# Editing a nanobody against the N-terminal domain of RimO

The target was the MTTase N-terminal domain of ribosomal protein uS12 methylthiotransferase RimO, from Alkaliphilus oremlandii.

Target sequence: MNVGFISLGCSKNLVVTEEIIGLFKSNHFNIVNKKEDAEIIVINTCGFIESAKQEAINTILEMAKLKNNKCKYLIVAGCLVQRYKKELEKAIPEVDLFISISEYKQIWKEIENLLD

Starting nanobody, numbered sequentially along the chain: QVQLVESGGGSVQAGGSLRLSCAASGYTDNIHYTGWFRQAPGKEREGVAALRRSRGSTYYADSVKGRFTVSLDNAKNTVYLQMNSLKPEDTALYYCAARTNARREYLSEDYYHYWGQGTQVTVSA

Backbone model:
């Protein structure tokens, strides 16, 4: 399956995104740059300040449009989720899995359960 | 876009059986679940059964477990609801629905985006 990644915000998010990419590669997923070709899209968010929150929400909504085409799974992680998980789950039903920072120890287990 | 058309509704006496069909057309490759919902007069619509298209896993409301079976015919792109041992309480307008959301709330109508127009099921005493 093709997997696309979006990393928003700071350099800490980039490191986490690289770790998640490694997990997908070691499980034989194909990483793609073009989001329209991705069957799985992973967005690693930052939401500490209001402008980062708005950027993250806009990015999620833009990627949610791809759920009408090749995108089968939309996954959102990061500090936006840590702060607003319940609100985001209600507001954006197109997202299949929200992963808070506190859940990162089990991130691959959560992803496997979703992809079942 | 996905279009859903229900058929197979009708009237039956208590203890009888009916089989509902939900024919899907359009782009269905991104559909994770097809579900059946029902609405009795004066009540809110409730989830009855759902099927995960990738694995064929099935989920049922407690009120219909053991009496209703949902199944998929991939070749016809059609989902069925077999309703056995029907009761007057099963009288409702039955809807087929489909969703692109893969969350675990299988019977929550909030996650279903595509809906048919419904087919009436009437069970007399």
């Amino acid at each position: 399956m093709n997997v696309g990644f979006i990393s928003l915000g700071c350099s800490k998010n980039l490191v986490v995104t690289e770790e998640i990419i490694g997990l997908f590669k070691s499980n034989h997923f194909n990483i793609v740059n073009k989001k329209e070709d991705a069957e799985i899209i992973v967005i690693n968010t930052c939401g500490f300040i209001e402008s980062a929150k708005q950027e993250a929400i806009n990015t999620i909504l833009e990627m949610a449009k791809l759920k009408n085409n090749k995108c089968k799974y939309l996954i959102v992680a990061g500090c936006l989720v840590q702060r607003y998980k319940k609100e985001l789950e209600k507001a954006i039903p197109e997202v299949d899995l929200f992963i808070s920072i506190s859940e990162y120890k089990q991130i691959w287990k959560e992803i496997e359960n979703l992809l079942d | 876009q996905v279009q859903l058309v229900e058929s197979g509704g009708g009237s039956v006496q208590a203890g009888g059986s009916l089989r509902l069909s939900c024919a899907a057309s359009g782009y269905t490759d991104n559909i994770h679940y097809t579900g059946w919902f029902r609405q009795a007069p004066g009540k809110e619509r409730e989830g009855v059964a759902a099927l995960r298209r990738s694995r064929g896993s099935t989920y049922y409301a407690d009120s219909v477990k053991g009496r209703f079976t949902v199944s998929l015919d991939n070749a016809k792109n059609t989902v069925y609801l077999q309703m056995n041992s029907l009761k007057p309480e099963d009288t409702a307008l039955y809807y087929c629905a489909a969703r692109t959301n893969a969350r675990r709330e299988y019977l929550s109508e909030d996650y279903y985006h595509y809906w048919g127009q419904g087919t009436q099921v009437t069970v007399s005493a």

Every structure described here was computed, and every binding outcome is a prediction from those models rather than a measurement.

## Round 1

In the models, Thr100Leu + Leu107Phe, both in CDR3, appeared to boost binding, and the pair became part of the baseline, the best design so far. The binder's Thr100 had hydrogen-bonded to target Lys67 through its main chain, and leucine kept that bond. Position 107 had no steady contact with the target as either leucine or phenylalanine. The contacts therefore did not explain the gain, although the larger hydrophobic side chains may have helped the loop pack against the rest of the nanobody.

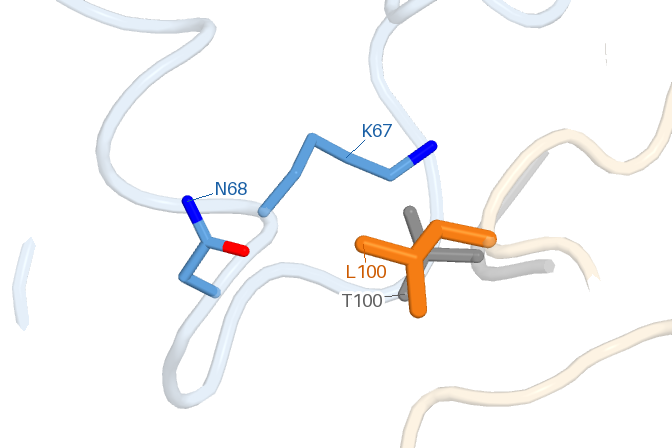
Thr100Leu beside target Lys67 and Asn68, with the old side chain in gray, the new one in orange and the target's residues in blue. The close-ups each come from a single predicted structure, whose polar contacts are dashed; the text goes by what most predictions agree on, which may be fewer bonds.

## Round 2

With Asn30Gly + Arg99Gln in place, the binder was predicted to fall far short of the baseline, and both edits were dropped. Asn30, in CDR1, had hydrogen-bonded to the backbone of target Lys67, while Arg99, in CDR3, had made no lasting contact. The variant could not be placed reliably on the target, so there were no new contacts to compare. Glycine removes the amide side chain and makes a loop more flexible, either of which could have hurt, but the two edits could not be separated.

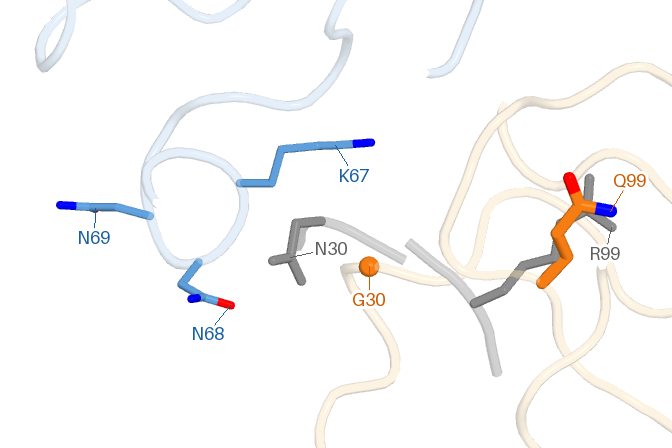
Asn30Gly + Arg99Gln, with target Lys67, Asn68 and Asn69.

## Round 3

With Asn30Arg + Arg52Gly + Ala102Ser, the binder's predicted hold loosened sharply, and the baseline stood. All three positions had been engaged. Besides the bond from Asn30 to target Lys67, Arg52 in CDR2 had hydrogen-bonded to target Tyr73 and the Leu114 backbone. Ala102 in CDR3 had nestled against target Tyr73 and Asp96, bonding to the latter through its own main chain. No dependable binding geometry emerged, perhaps because all three CDRs were disturbed at once.

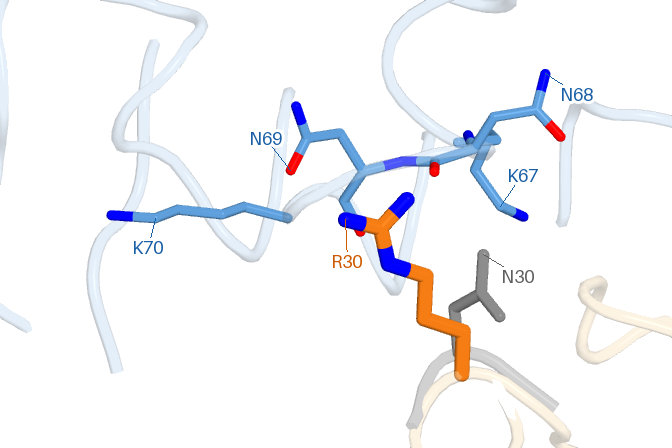
Asn30Arg near target Lys67, Asn68, Asn69 and Lys70, with the variant laid onto the earlier design's pose.

## Round 4

The CDR3 edits Leu100Ser + Asn101Asp + Arg104Lys appeared to compromise predicted binding severely and were discarded. In the baseline, the main chain of Leu100 bonded to target Lys67, Asn101 bonded to the backbone of target Pro93, and Arg104 only grazed target Asn113. The variant's placement was too uncertain to read. Aspartate was a plausible culprit: its carboxylate normally cannot donate a hydrogen bond to a backbone carbonyl, and it would bring negative charge close to target Glu94 and Asp96.

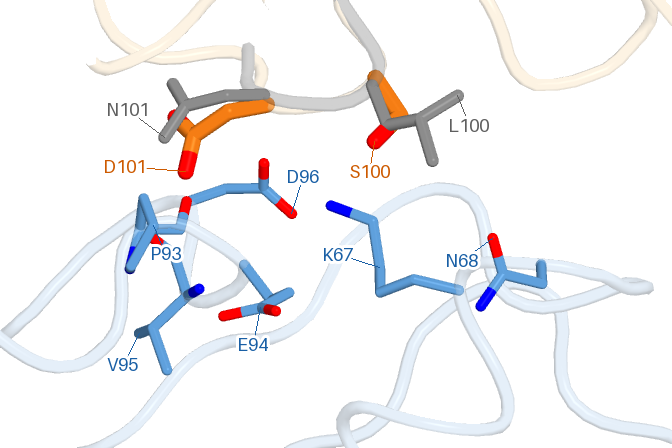
Leu100Ser + Asn101Asp, laid onto the earlier design's pose, with target Lys67, Asn68 and Pro93 through Asp96.

## Round 5

Carrying Arg52Tyr + Asp110Met, the binder underperformed the baseline in the prediction, so neither edit was kept. Tyr52 preserved arginine's hydrogen bonds to target Tyr73 and the Leu114 backbone, and also leaned on target Asp116. In CDR3, Met110 settled against target Lys90, where aspartate had made no steady contact. The added contacts gave no hint of the decline. Charge may have mattered, since the edits removed a cation near target Asp116 and an anion near target Lys90.

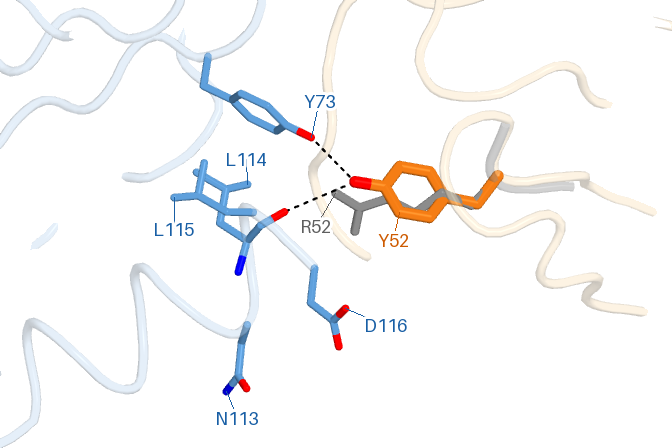
Arg52Tyr with target Tyr73 and Asn113 through Asp116.

## Round 6

With Arg52Lys + Arg103Lys, the modelled grip on the target slackened greatly, and both arginines stayed. Lys52 merely brushed target Leu114 and Asp116, giving up the hydrogen bonds arginine had made. In CDR3, Arg103 had bonded to the backbones of target Glu89, Ile92 and Val95 while packing against Glu89, Pro93 and Asp96. Lys103 retained only the bonds to Glu89 and Val95 and the packing on Asp96.

Elsewhere, the binder's Ala102 stopped packing against target Asp96, and its Asn30 gained a bond to the target's Asn69 backbone. Since both edits conserved charge, the likely lesson concerned shape. Arginine's broad, flat guanidinium group can span several carbonyl oxygens in a way that lysine's compact amine cannot easily copy.

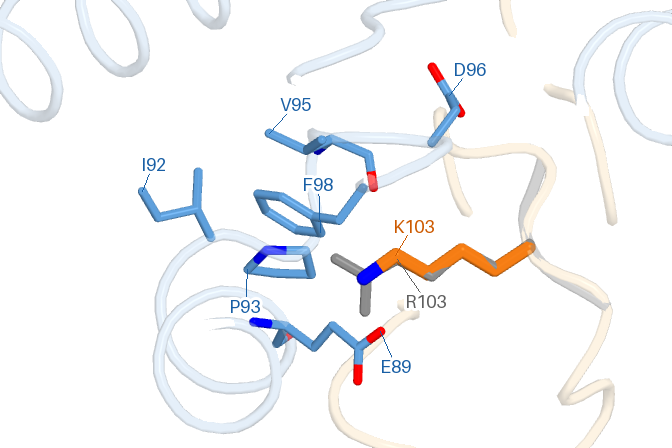
Arg103Lys among target Glu89, Ile92, Pro93, Val95, Asp96 and Phe98.

## Round 7

By the calculations, Arg52Phe + Arg55Met, both in CDR2, appeared to weaken binding badly, leaving the baseline unchanged. Arg52 had supplied the bonds to target Tyr73 and Leu114, and Arg55 had rested against target Asp116 in a salt bridge. The variant found no convincing position on the target. Neither new side chain carries a charge or a good hydrogen-bond donor, so CDR2 probably had little left to offer this polar, acidic patch.

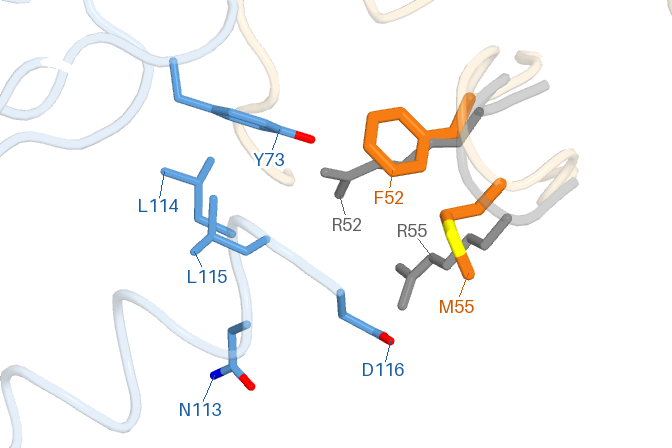
Arg52Phe + Arg55Met, with target Tyr73 and Asn113 through Asp116.

## Round 8

With Ser54Met + Arg103Ser + Arg104Gly in place, the binder was expected to perform far below the baseline, and the set was abandoned. Ser54 in CDR2 and Arg104 had only skimmed target Asp116 and Asn113, respectively, whereas Arg103 had been deeply engaged with the stretch from target Glu89 to Asp96. Again the model gave no trustworthy complex. Serine is too short to span that stretch, making it the leading suspect, though the other edits could have contributed.

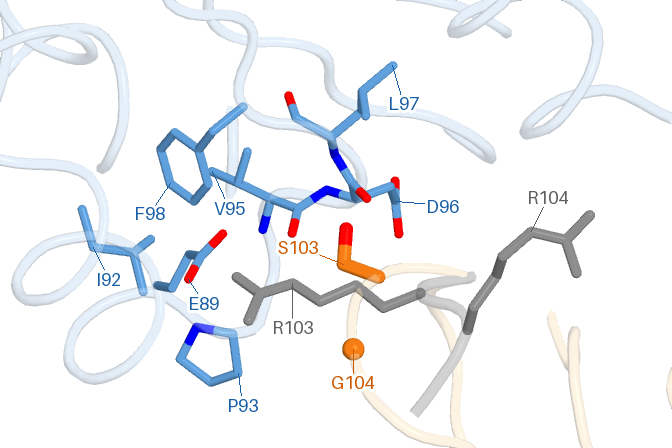
Arg103Ser + Arg104Gly, laid onto the earlier design's pose, with target Glu89, Ile92, Pro93 and Val95 through Phe98.

## Round 9

With Asp29Asn + Arg55His + Arg104Gln, the computed hold loosened considerably, and nothing was carried forward. Position 29, in CDR1, grazed target Lys72 both before and after. His55 still packed against target Asp116, but with a hydrogen bond in place of the salt bridge, and Gln104 lost arginine's faint contact with target Asn113. These were modest changes for so large a drop. One possibility was that removing both arginines left too little positive charge around target Asp116.

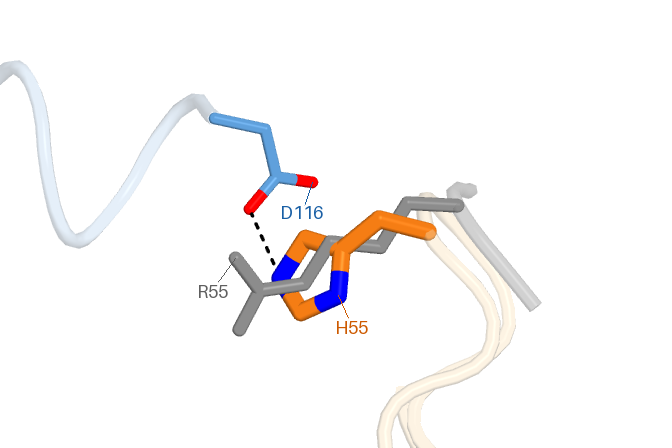
Arg55His beside target Asp116.

## Round 10

In the models, Arg55Ser + Arg99Ser + Asn101Ser appeared to strengthen binding, and all three entered the baseline. Ser55 gave up the salt bridge and scarcely reached target Asp116. Ser101 lost asparagine's bond to the target's Pro93 backbone, making only glancing contact with Lys67, Pro93 and Asp96. Position 99 still had no steady partner.

The informative changes were at unedited residues. The binder's Arg104 now formed a salt bridge with target Asp116 and a hydrogen bond to the target's Asn113 backbone. Arg52 lost its bond to target Tyr73, but in this baseline it too was salt-bridged to Asp116. The smaller side chains may have let these arginines settle more favorably, though no single serine could be credited. Arg55 was evidently dispensable here, and unlike the variants of rounds 7 and 9, this one kept both Arg52 and Arg104.

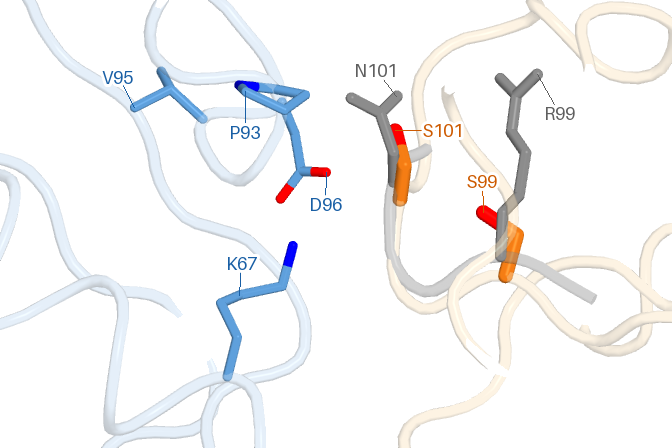
Asn101Ser + Arg99Ser, with target Lys67, Pro93, Val95 and Asp96.

## Round 11

Bearing Ser54Thr + Tyr111Phe + Tyr114Ile, the binder was predicted to underperform the new baseline, and the edits were set aside. Position 54 exchanged a slight contact with target Asp116 for an equally slight one with target Tyr73. In CDR3, Tyr111 had packed against target Pro93 and Tyr114 had brushed target Asn68, but neither replacement maintained contact. Aromatic rings stack well on proline, so losing that packing may have been costly. Phenylalanine keeps the ring, however, which suggested that either the hydroxyl or the accompanying edits affected its position.

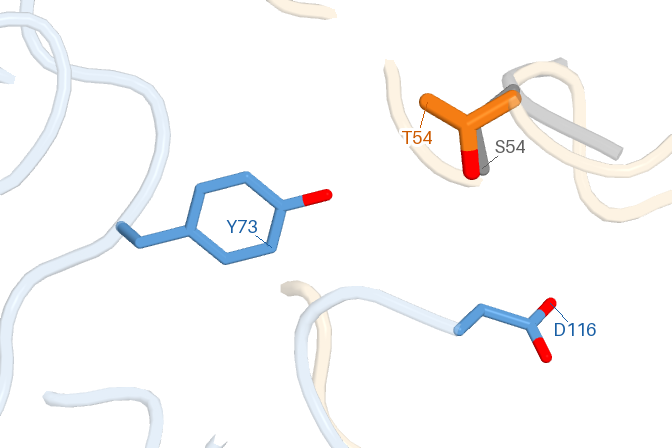
Ser54Thr with target Tyr73 and Asp116.

## Round 12

With Asp29Ala + Arg52Phe, the predicted hold became much looser, and the baseline was retained. Asp29 had been marginal, just reaching target Lys72. Arg52 had bonded to the target's Leu114 backbone and lain against Asp116 in a salt bridge. As in round 7, a Phe52 variant could not be positioned with confidence. Phenylalanine's inability to make either polar interaction was the simplest explanation, but a role for Asp29 remained possible, since round 9 had also replaced it.

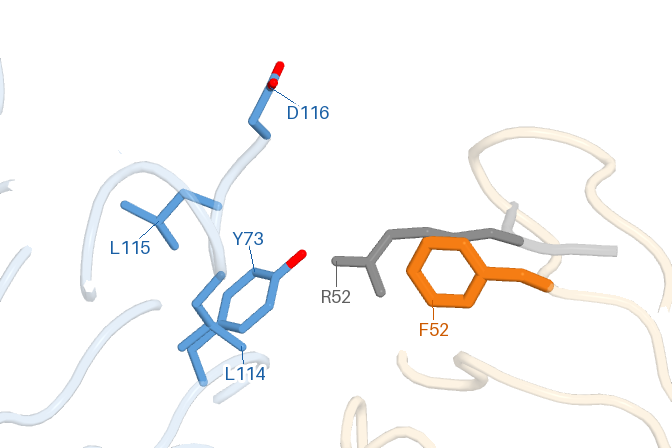
Arg52Phe with target Tyr73, Leu114, Leu115 and Asp116.

## Round 13

According to the calculations, Thr34Met + His113Asn appeared to improve binding, and both were adopted into the baseline. Neither binder position, 34 in CDR1 or 113 in CDR3, had steady contact with the target before or after. What changed was the binder's Ser54, which gained a hydrogen bond to target Asp116. The effect was presumably indirect, perhaps through better packing that adjusted the loops, and could not be assigned to either edit alone.

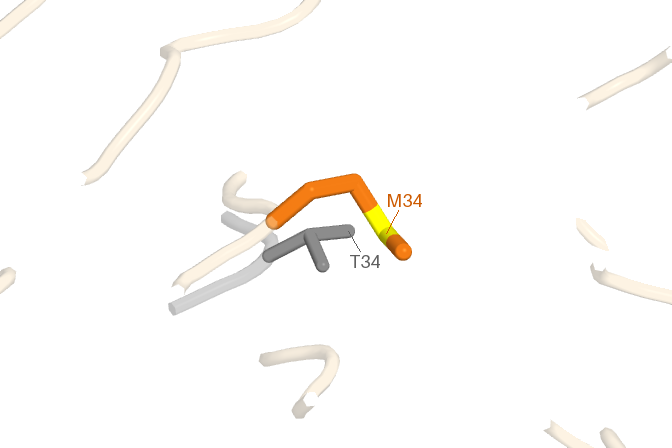
Thr34Met, with no target residue close enough to be drawn.

## Round 14

With Asn30His + Arg103Val in place, the binder trailed the baseline by a wide margin in the prediction, and both edits were rejected. His30 packed against target Asn68 instead of bonding to the Lys67 backbone. Val103 kept only the packing against target Asp96, losing all of arginine's bonds to the Glu89, Ile92 and Val95 backbones. Both edits left nonspecific packing where there had been directional hydrogen bonds, apparently a poor exchange against exposed main chain.

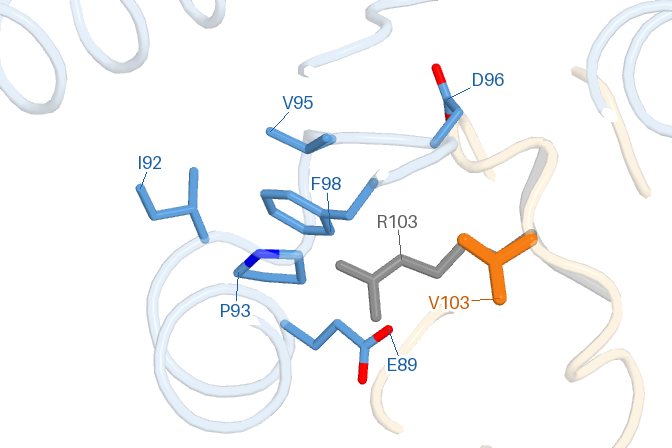
Arg103Val among target Glu89, Ile92, Pro93, Val95, Asp96 and Phe98.

## Round 15

With Arg52Tyr + Ala102Arg, the expected hold on the target weakened drastically, and the baseline stayed as it was. Arg52 had been engaging target Leu114 and Asp116, and Ala102 had been tucked against target Tyr73 and Asp96. No reliable complex was obtained. Tyr52 had been compatible with a defined pose in round 5, albeit in an earlier baseline, so arginine may simply have been too bulky for position 102, despite the nearby acid. Losing the salt bridge at position 52 could have compounded the problem.

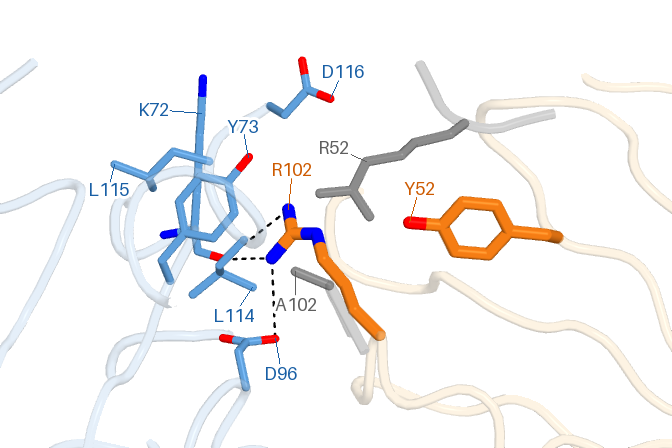
Ala102Arg + Arg52Tyr, with target Lys72, Tyr73, Asp96 and Leu114 through Asp116.

## The best design

The best design came from round 13 and carried Thr34Met + Arg55Ser + Arg99Ser + Thr100Leu + Asn101Ser + Leu107Phe + His113Asn. It was predicted to bind far better than the starting nanobody, with a confidently modelled interface.

Final sequence: QVQLVESGGGSVQAGGSLRLSCAASGYTDNIHYMGWFRQAPGKEREGVAALRRSSGSTYYADSVKGRFTVSLDNAKNTVYLQMNSLKPEDTALYYCAASLSARREYFSEDYYNYWGQGTQVTVSA

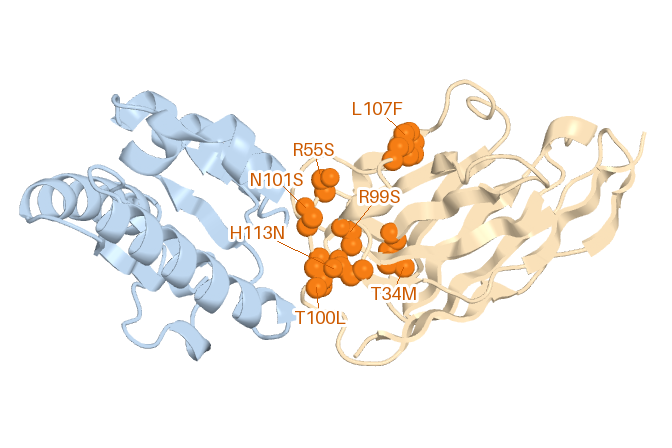
The whole final complex, with the target in pale blue, the binder in pale orange and the side chains that differ from the start as orange spheres.

## What this target wants

The predictions favored a binder that satisfies the target's exposed backbone and complements its acidic residues. Because edits always came in groups, the preferences at individual positions are inferences.

In CDR3, the models favored arginine at 103 to span the backbones of target Glu89, Ile92 and Val95, and a small alanine at 102 against target Tyr73 and Asp96. Around target Asp116, they favored Arg52 and Arg104, each pairing a salt bridge with a bond to nearby target backbone, supported by the small hydroxyl side chain of Ser54. The binder's Asn30 and the main chain of Leu100 held target Lys67, while Tyr111 packed against target Pro93. His32, never edited, bonded to the target's Lys72 backbone and packed against Lys72 and Tyr73.

The predictions argued against replacing Arg52, Arg103 or Arg104, even with lysine, as well as against altering Asn30, enlarging Ala102 or putting an acid at 101. The predicted gains all left those arginines intact, and came from edits at positions with little or no side-chain contact, or from serines at 55, 99 and 101 that may have given the key arginines room to engage.